The starting design is a 113-residue nanobody directed at a primase-like DNA-binding domain-containing protein from Ligilactobacillus salivarius.

Target sequence: TPEMIKLRNEWLGSNDIVGLFIDDYCELNENYNIKIVYLYDAYKGYCLENGYRAMSNQKFKQELKRFNVFDRVIKKNNKSVRAFTGIRLKPTEKK

Starting design: DVQLVESGGGLVQPGGSLRLSCAASESISSVYPMAWYRQGPGEQRELVAVILALGGTDYADSVKGRFTISRDNAKNMVYLLMSNLRPEDTAVYYCNRLEGDPWGQGTQVTVSS

This is the structural model for those sequences.
Amino acid sequence: TPEMIKLRNEWLGSNDIVGLFIDDYCELNENYNIKIVYLYDAYKGYCLENGYRAMSNQKFKQELKRFNVFDRVIKKNNKSVRAFTGIRLKPTEKK
Amino acid sequence: DVQLVESGGGLVQPGGSLRLSCAASESISSVYPMAWYRQGPGEQRELVAVILALGGTDYADSVKGRFTISRDNAKNMVYLLMSNLRPEDTAVYYCNRLEGDPWGQGTQVTVSS
Repeated sequence: TPEMIKLRNEWLGSNDIVGLFIDDYCELNENYNIKIVYLYDAYKGYCLENGYRAMSNQKFKQELKRFNVFDRVIKKNNKSVRAFTGIRLKPTEKK
Repeated sequence: DVQLVESGGGLVQPGGSLRLSCAASESISSVYPMAWYRQGPGEQRELVAVILALGGTDYADSVKGRFTISRDNAKNMVYLLMSNLRPEDTAVYYCNRLEGDPWGQGTQVTVSS
């Protein structure tokens, strides 16, 4: 039922470490991007801070697809940069 | 909001060294990458150095091997050690979270004989 689906999603959200990281430290928007190494390192820092075991970079990239966040090669200052698109770190610290 | 105050700039001869400091008004989560930027006269602000949550660093090509970023989370400090300075390094230097807002006043570095 719709209620059961909602409860399952809430449970997954509560146990979804990538989702928690995104809620706490990130903003989602199709126009945002960030270097892969910057976001993955932030995620690992989050896991360390909160006592979670960080998943591998490869698995982290797969998990981000649920949020329409994809790894791409983009151009910045005439250089090719490997970045996640669709996400950035919040420009101000969370409240 | 966290306030960031840059200091340690000054006038220095080519080849000289300076250490810039960035003091945060309160603890910043170590999850955030911290960065130094600089803005020369008539130029756009550019990223110079990044220090990541777990201590990894990344540098602009123009400063690799000459500048070292570090952080001391216990003191809420970020540093930029600048060595072998060149006239092209002349700029106002700013510290911030990577792509953060707002910006401090910065600290002026002038490299001139």

All structures and binding effects described here are computed, not measured. Numbering runs sequentially along each chain and follows no antibody scheme.

In CDR1, binder S29, V31 and Y32 gather around target Y25. In CDR2, binder V50, L52 and D58 cover target Y38, while the backbones of A53 and L54 hydrogen-bond to target D41. In CDR3, binder L98 also meets target Y38, and R97 and D101 hydrogen-bond to the backbone of target P91. Binder D58 and D61 form salt bridges with target K35 and K79, respectively. Each step modifies the incumbent, the best design so far.

## Step 1: I28N and Y32E

Carrying I28N and Y32E, the binder is predicted to interact far more weakly than the starting design. I28 has no stable contact, whereas Y32 rests against target Y25. Trading that aromatic ring for a charge may be costly, but the variant cannot be placed reliably and neither replacement is isolated.

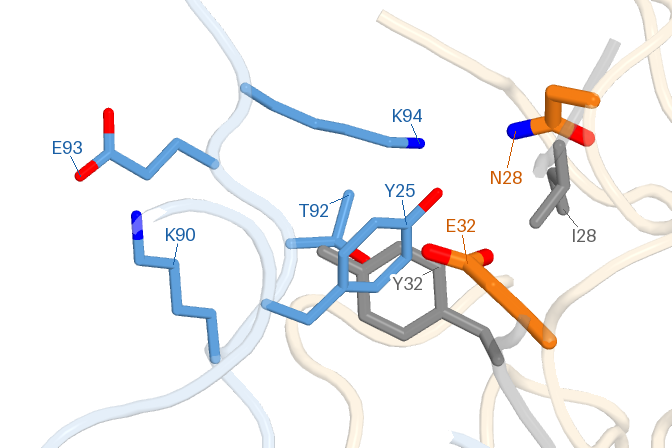
Y32E and I28N are shown with target Y25, T92 and E93, with old side chains in gray, new ones in orange and target residues in blue. Dashes in these pictures mark polar contacts in a single prediction; a bond that most other predictions lack is treated as absent in the text.

## Step 2: S27G, L52I and L54N

The computed effect of S27G, L52I and L54N is strongly unfavorable. Position 27 stays off the interface, and I52 keeps leucine's contacts with target Y38 and D41. N54 loses the backbone hydrogen bond to target D41 and most of the packing along D41, K44 and G45, making it the likeliest cause, though an unproven one.

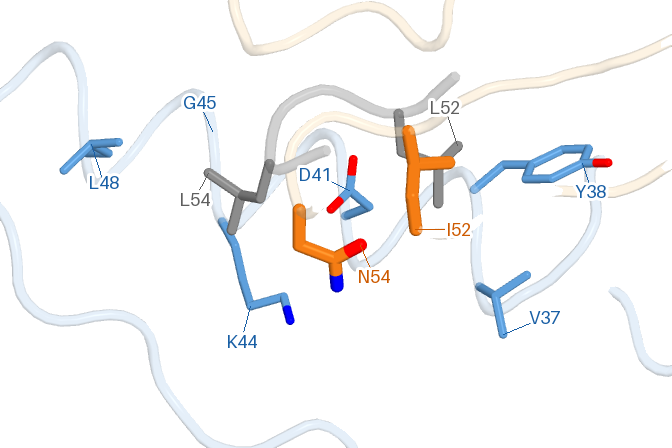
L54N and L52I are shown with target Y38, D41, K44 and G45.

## Step 3: L52V, L54Y and D58N

The binder with L52V, L54Y and D58N is predicted to fall far short of the incumbent. Its position on the target is uncertain, so only the old contacts offer clues. Valine shortens a side chain lying against target Y38, tyrosine adds bulk near target D41, and asparagine removes the charge that pairs with target K35.

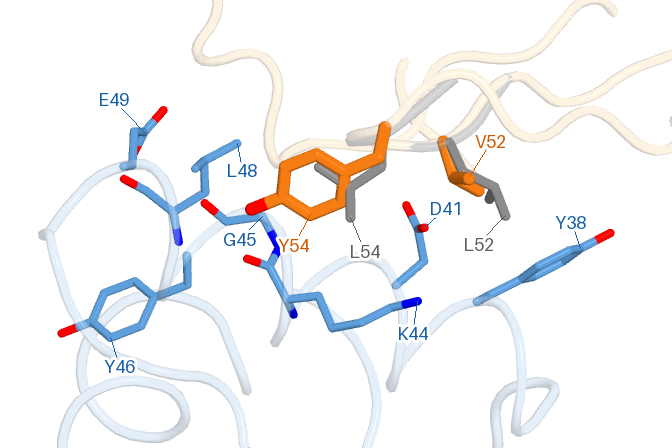
L54Y and L52V, laid onto the earlier design's pose, are shown with target Y38, D41 and K44.

## Step 4: L54K

With L54K, the modelled interaction is weaker than the incumbent's. Leucine lies along the target helix at D41, K44 and G45, whereas lysine only grazes D41 and loses the backbone hydrogen bond. A flexible, charged side chain appears to be a poor substitute for that nonpolar cover, perhaps especially beside target K44.

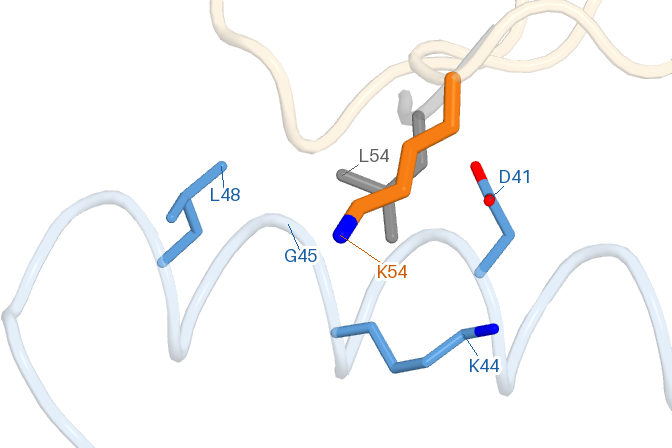
L54K is shown with target D41, K44, G45 and L48.

## Step 5: S30R

S30R has a favorable predicted effect on binding. Serine and arginine both make only marginal contact with target E49, so the contacts do not explain the gain, although longer-range attraction to that glutamate is plausible. S30R is carried forward in the new incumbent.

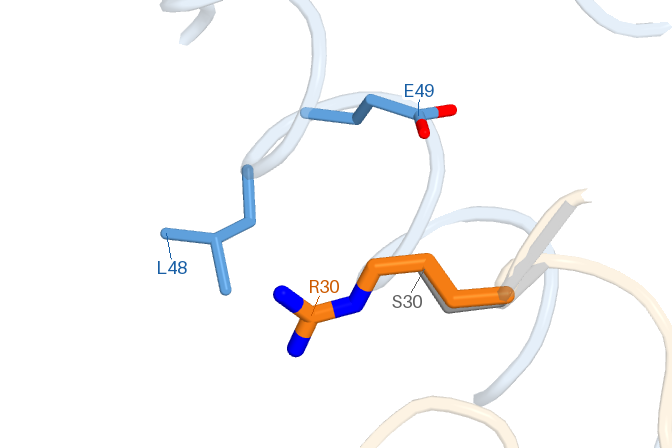
S30R is shown with target L48 and E49.

## Step 6: A53G, L54E and D101K

The binder with A53G, L54E and D101K underperforms the incumbent in the prediction. All three positions keep their backbone hydrogen bonds, but E54 lacks leucine's packing against target K44 and G45, and binder S29 shifts from target Y25 to E49. Either change could contribute.

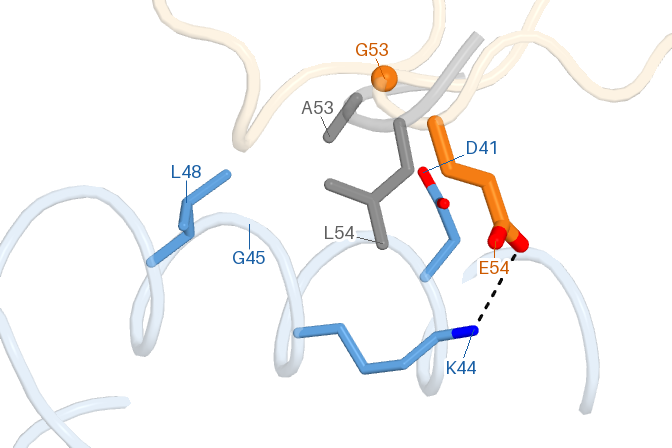
L54E and A53G are shown with target D41, K44 and G45.

## Step 7: V31I, R97G and E99Q

Carrying V31I, R97G and E99Q, the binder is expected to hold the target more weakly than the incumbent does. I31 adds contact with target G45, and Q99 with target L89. However, G97 leaves the interface and binder D101 moves to target T92, so both lose their hydrogen bonds to target P91. That loss may outweigh the added packing.

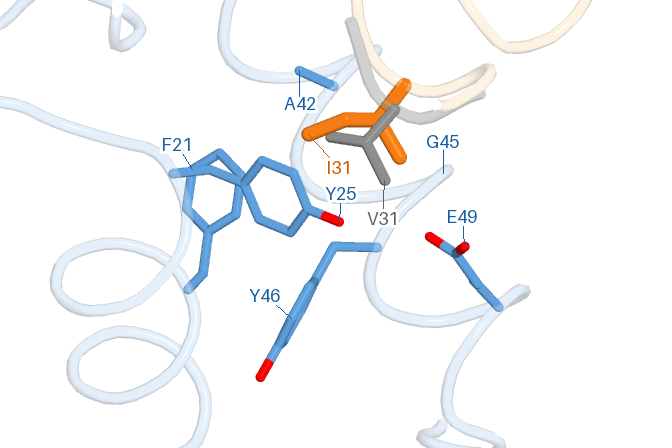
V31I is shown with target Y25, A42, G45 and Y46.

## Step 8: L54G

The modelled effect of L54G is unfavorable. Glycine preserves the backbone hydrogen bond to target D41 but has no side chain to cover the helix at D41, K44 and G45. This suggests that leucine's packing contributes beyond the backbone bond.

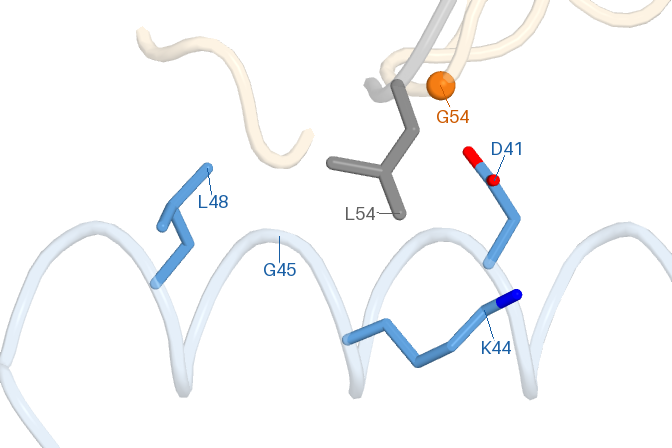
L54G is shown with target D41, K44, G45 and L48.

## Step 9: L54E and L98Y

The binder with L54E and L98Y is predicted to outbind the incumbent. Y98 keeps contact with target Y38 and extends to I34. E54 forms a salt bridge with target K44, but loses its backbone bond and sits near the like charge of target D41. Elsewhere, binder V2 engages target E93.

The larger aromatic surface is a plausible source of the gain, though neither replacement is tested alone. Both join S30R in the incumbent.

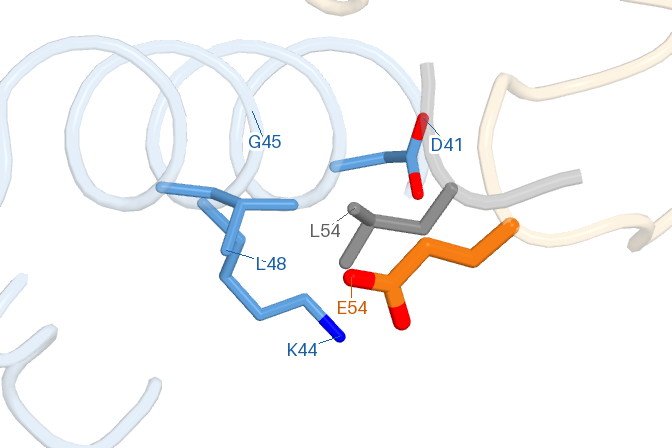
L54E is shown with target D41, K44, G45 and L48.

## Step 10: L52G and R97G

With L52G and R97G, the computed interaction is far weaker than the incumbent's. G52 gives up leucine's packing against target Y38 and D41, while G97 loses the hydrogen bond to target P91 and close contact with T92 and E93. Two separate patches are stripped at once, so the cost cannot be divided between them.

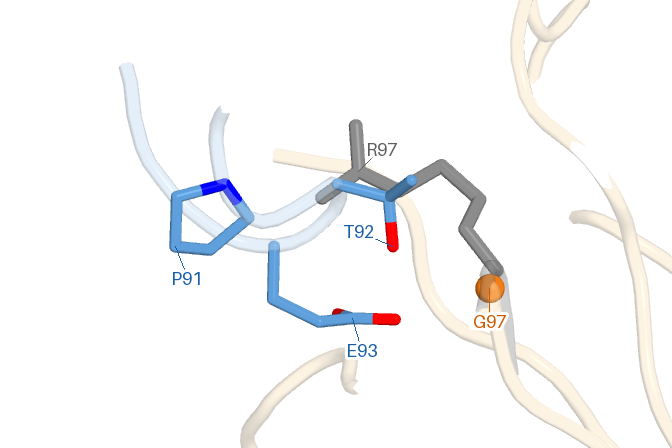
R97G is shown with target P91, T92 and E93.

## Step 11: A53G

The predicted effect of A53G is essentially null. Position 53 holds target D41 through its backbone, which glycine also supplies, so the methyl group appears dispensable. The incumbent keeps A53.

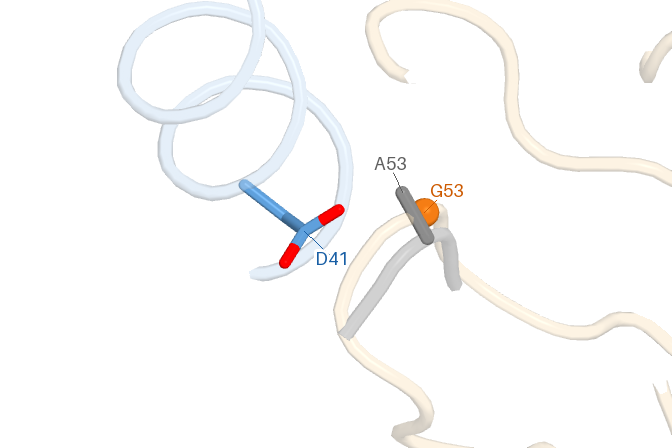
A53G is shown with target D41.

## Step 12: E54Y and R97A

The binder with E54Y and R97A is modelled to trail the incumbent by a wide margin. Y54 lies against target D41 and K44 and restores the backbone hydrogen bond. Alanine, however, cannot reproduce arginine's bond to target P91, and binder V2 and Y98 lose target E93 and I34, respectively. R97A is the more likely cause, though it is not isolated.

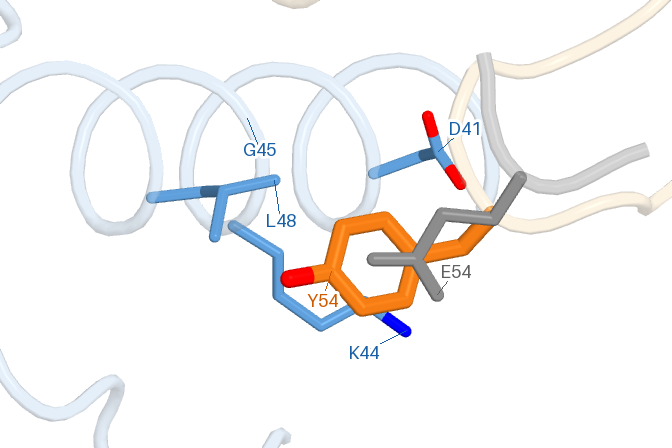
E54Y is shown with target D41, K44, G45 and L48.

## Step 13: Y98N

Carrying Y98N, the binder forms a much weaker predicted interaction than the incumbent. Asparagine leaves target I34 and Y38 and instead hydrogen-bonds to the target backbone at L89 and K90. Binder V2 and P33 also lose contacts. New polar bonds apparently cannot make up for a large side chain covering this hydrophobic patch.

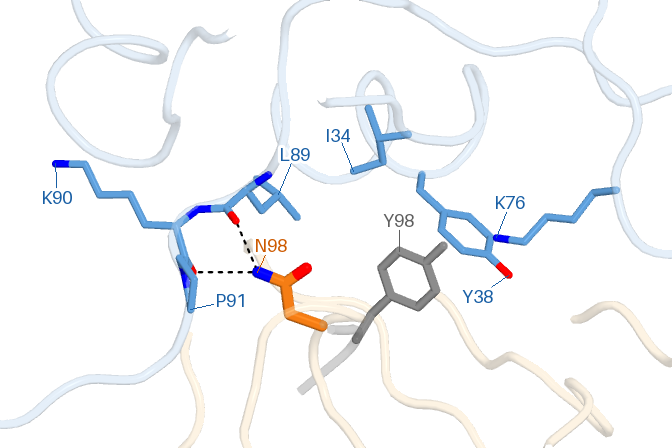
Y98N is shown with target I34, Y38, L89 and K90.

## Step 14: R30L and L52H

Together, R30L and L52H have a strongly unfavorable computed effect. In the incumbent, R30 contacts target L48 and E49, and L52 contacts target Y38 and D41. A rigid, polar histidine may fit leucine's site poorly, but no dependable model of the complex emerges to test this.

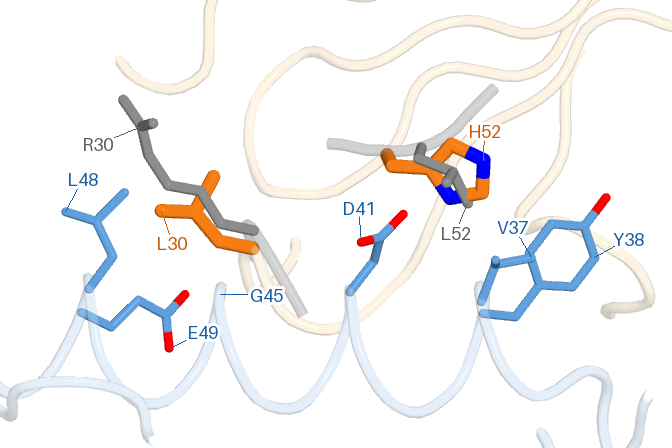
R30L and L52H are shown with target Y38, D41, L48 and E49.

## Step 15: D101K

The binder with D101K roughly matches the incumbent in predicted binding. Packing against target P91 is lost, but the backbone-to-backbone hydrogen bond survives, which may explain why reversing the charge matters so little. The incumbent is unchanged.

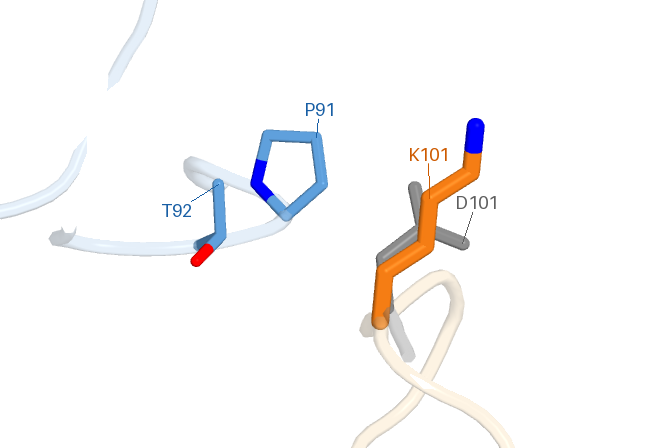
D101K is shown with target P91 and T92.

## Step 16: G56R

With G56R, the modelled interaction is about as strong as the incumbent's. Glycine makes no lasting contact, whereas arginine reaches target V37. The extra contact brings no evident benefit, and the replacement is not kept.

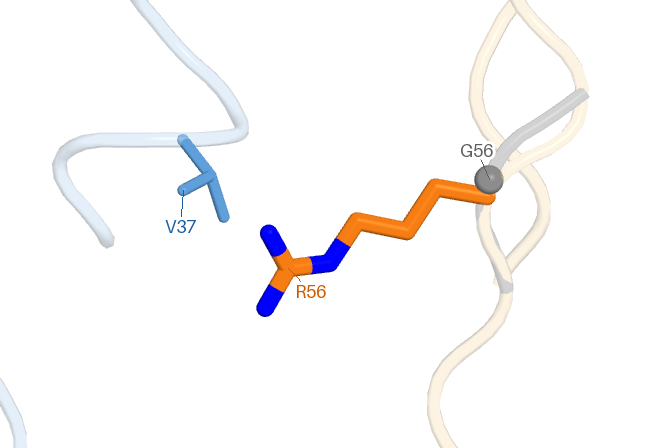
G56R is shown with target V37.

## Step 17: R30L

R30L is computed to be about neutral. Leucine retains the contacts with target L48 and E49, including the backbone hydrogen bond, and adds target G45. A positive charge therefore seems unnecessary here, and the loss in step 14 probably traces to L52H. The incumbent retains R30.

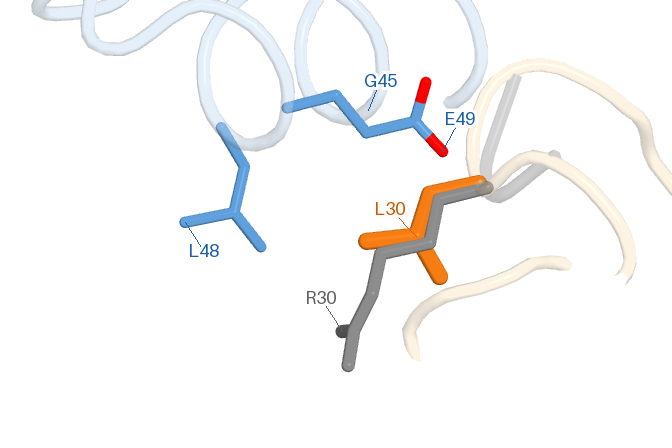
R30L is shown with target G45, L48 and E49.

## Step 18: A53G, E54G and D101K

The binder with A53G, E54G and D101K is predicted to outbind the incumbent, and all three replacements are kept. G53 and K101 preserve their backbone bonds. G54 gives up the salt bridge to target K44, but removes the negative charge beside target D41 and regains the backbone hydrogen bond to it.

Because A53G and D101K are each neutral alone, relief of repulsion at position 54 is a reasonable explanation, although a joint effect remains possible. This is compatible with step 8, where glycine replaces a well-packed leucine and has no repulsion to relieve.

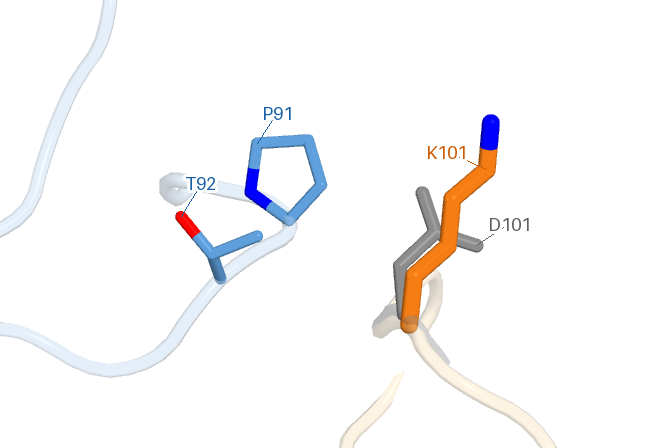
D101K is shown with target P91 and T92.

## The resulting design

The best design overall comes from step 18 and differs from the start by S30R, A53G, L54G, L98Y and D101K. Its predicted binding is far better than that of the starting design, and its interface is modelled with confidence, although binder K64 lies near the like charge of target K79.

Final design: DVQLVESGGGLVQPGGSLRLSCAASESISRVYPMAWYRQGPGEQRELVAVILGGGGTDYADSVKGRFTISRDNAKNMVYLLMSNLRPEDTAVYYCNRYEGKPWGQGTQVTVSS

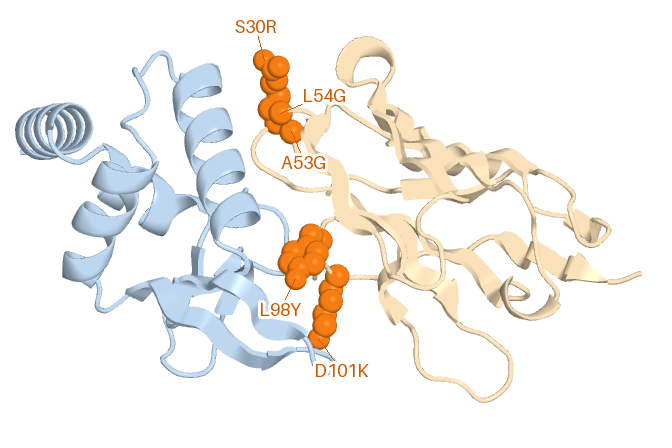
The whole final complex is shown with the target in pale blue, the binder in pale orange and the side chains that differ from the start as orange spheres.

## What the target favors

The predictions favor substantial hydrophobic side chains around target Y38: leucine at binder position 52 and tyrosine at 98, which also reaches target I34. They favor keeping R97 against the target loop from P91 to E93, since every variant lacking it fares worse, albeit always with other replacements present. Binder V31 and Y32 at target Y25, and the salt bridges from binder D58 and D61, persist in the final design, though their individual contributions are untested.

Binder positions 53 and 101 act mainly through their backbones and accept the alternatives tried, while position 30 takes arginine or leucine. At position 54, the predictions favor a residue that preserves the backbone bond to target D41. Leucine beats glycine and lysine in direct comparisons, and glycine serves in the final combination.

The choices to avoid are asparagine at binder position 98, lysine at 54 and, with less certainty, glycine or histidine at 52, a short side chain at 97 and an acid crowding target D41. Above all, the predictions favor keeping the hydrophobic cover on target I34 and Y38 over exchanging it for additional hydrogen bonds.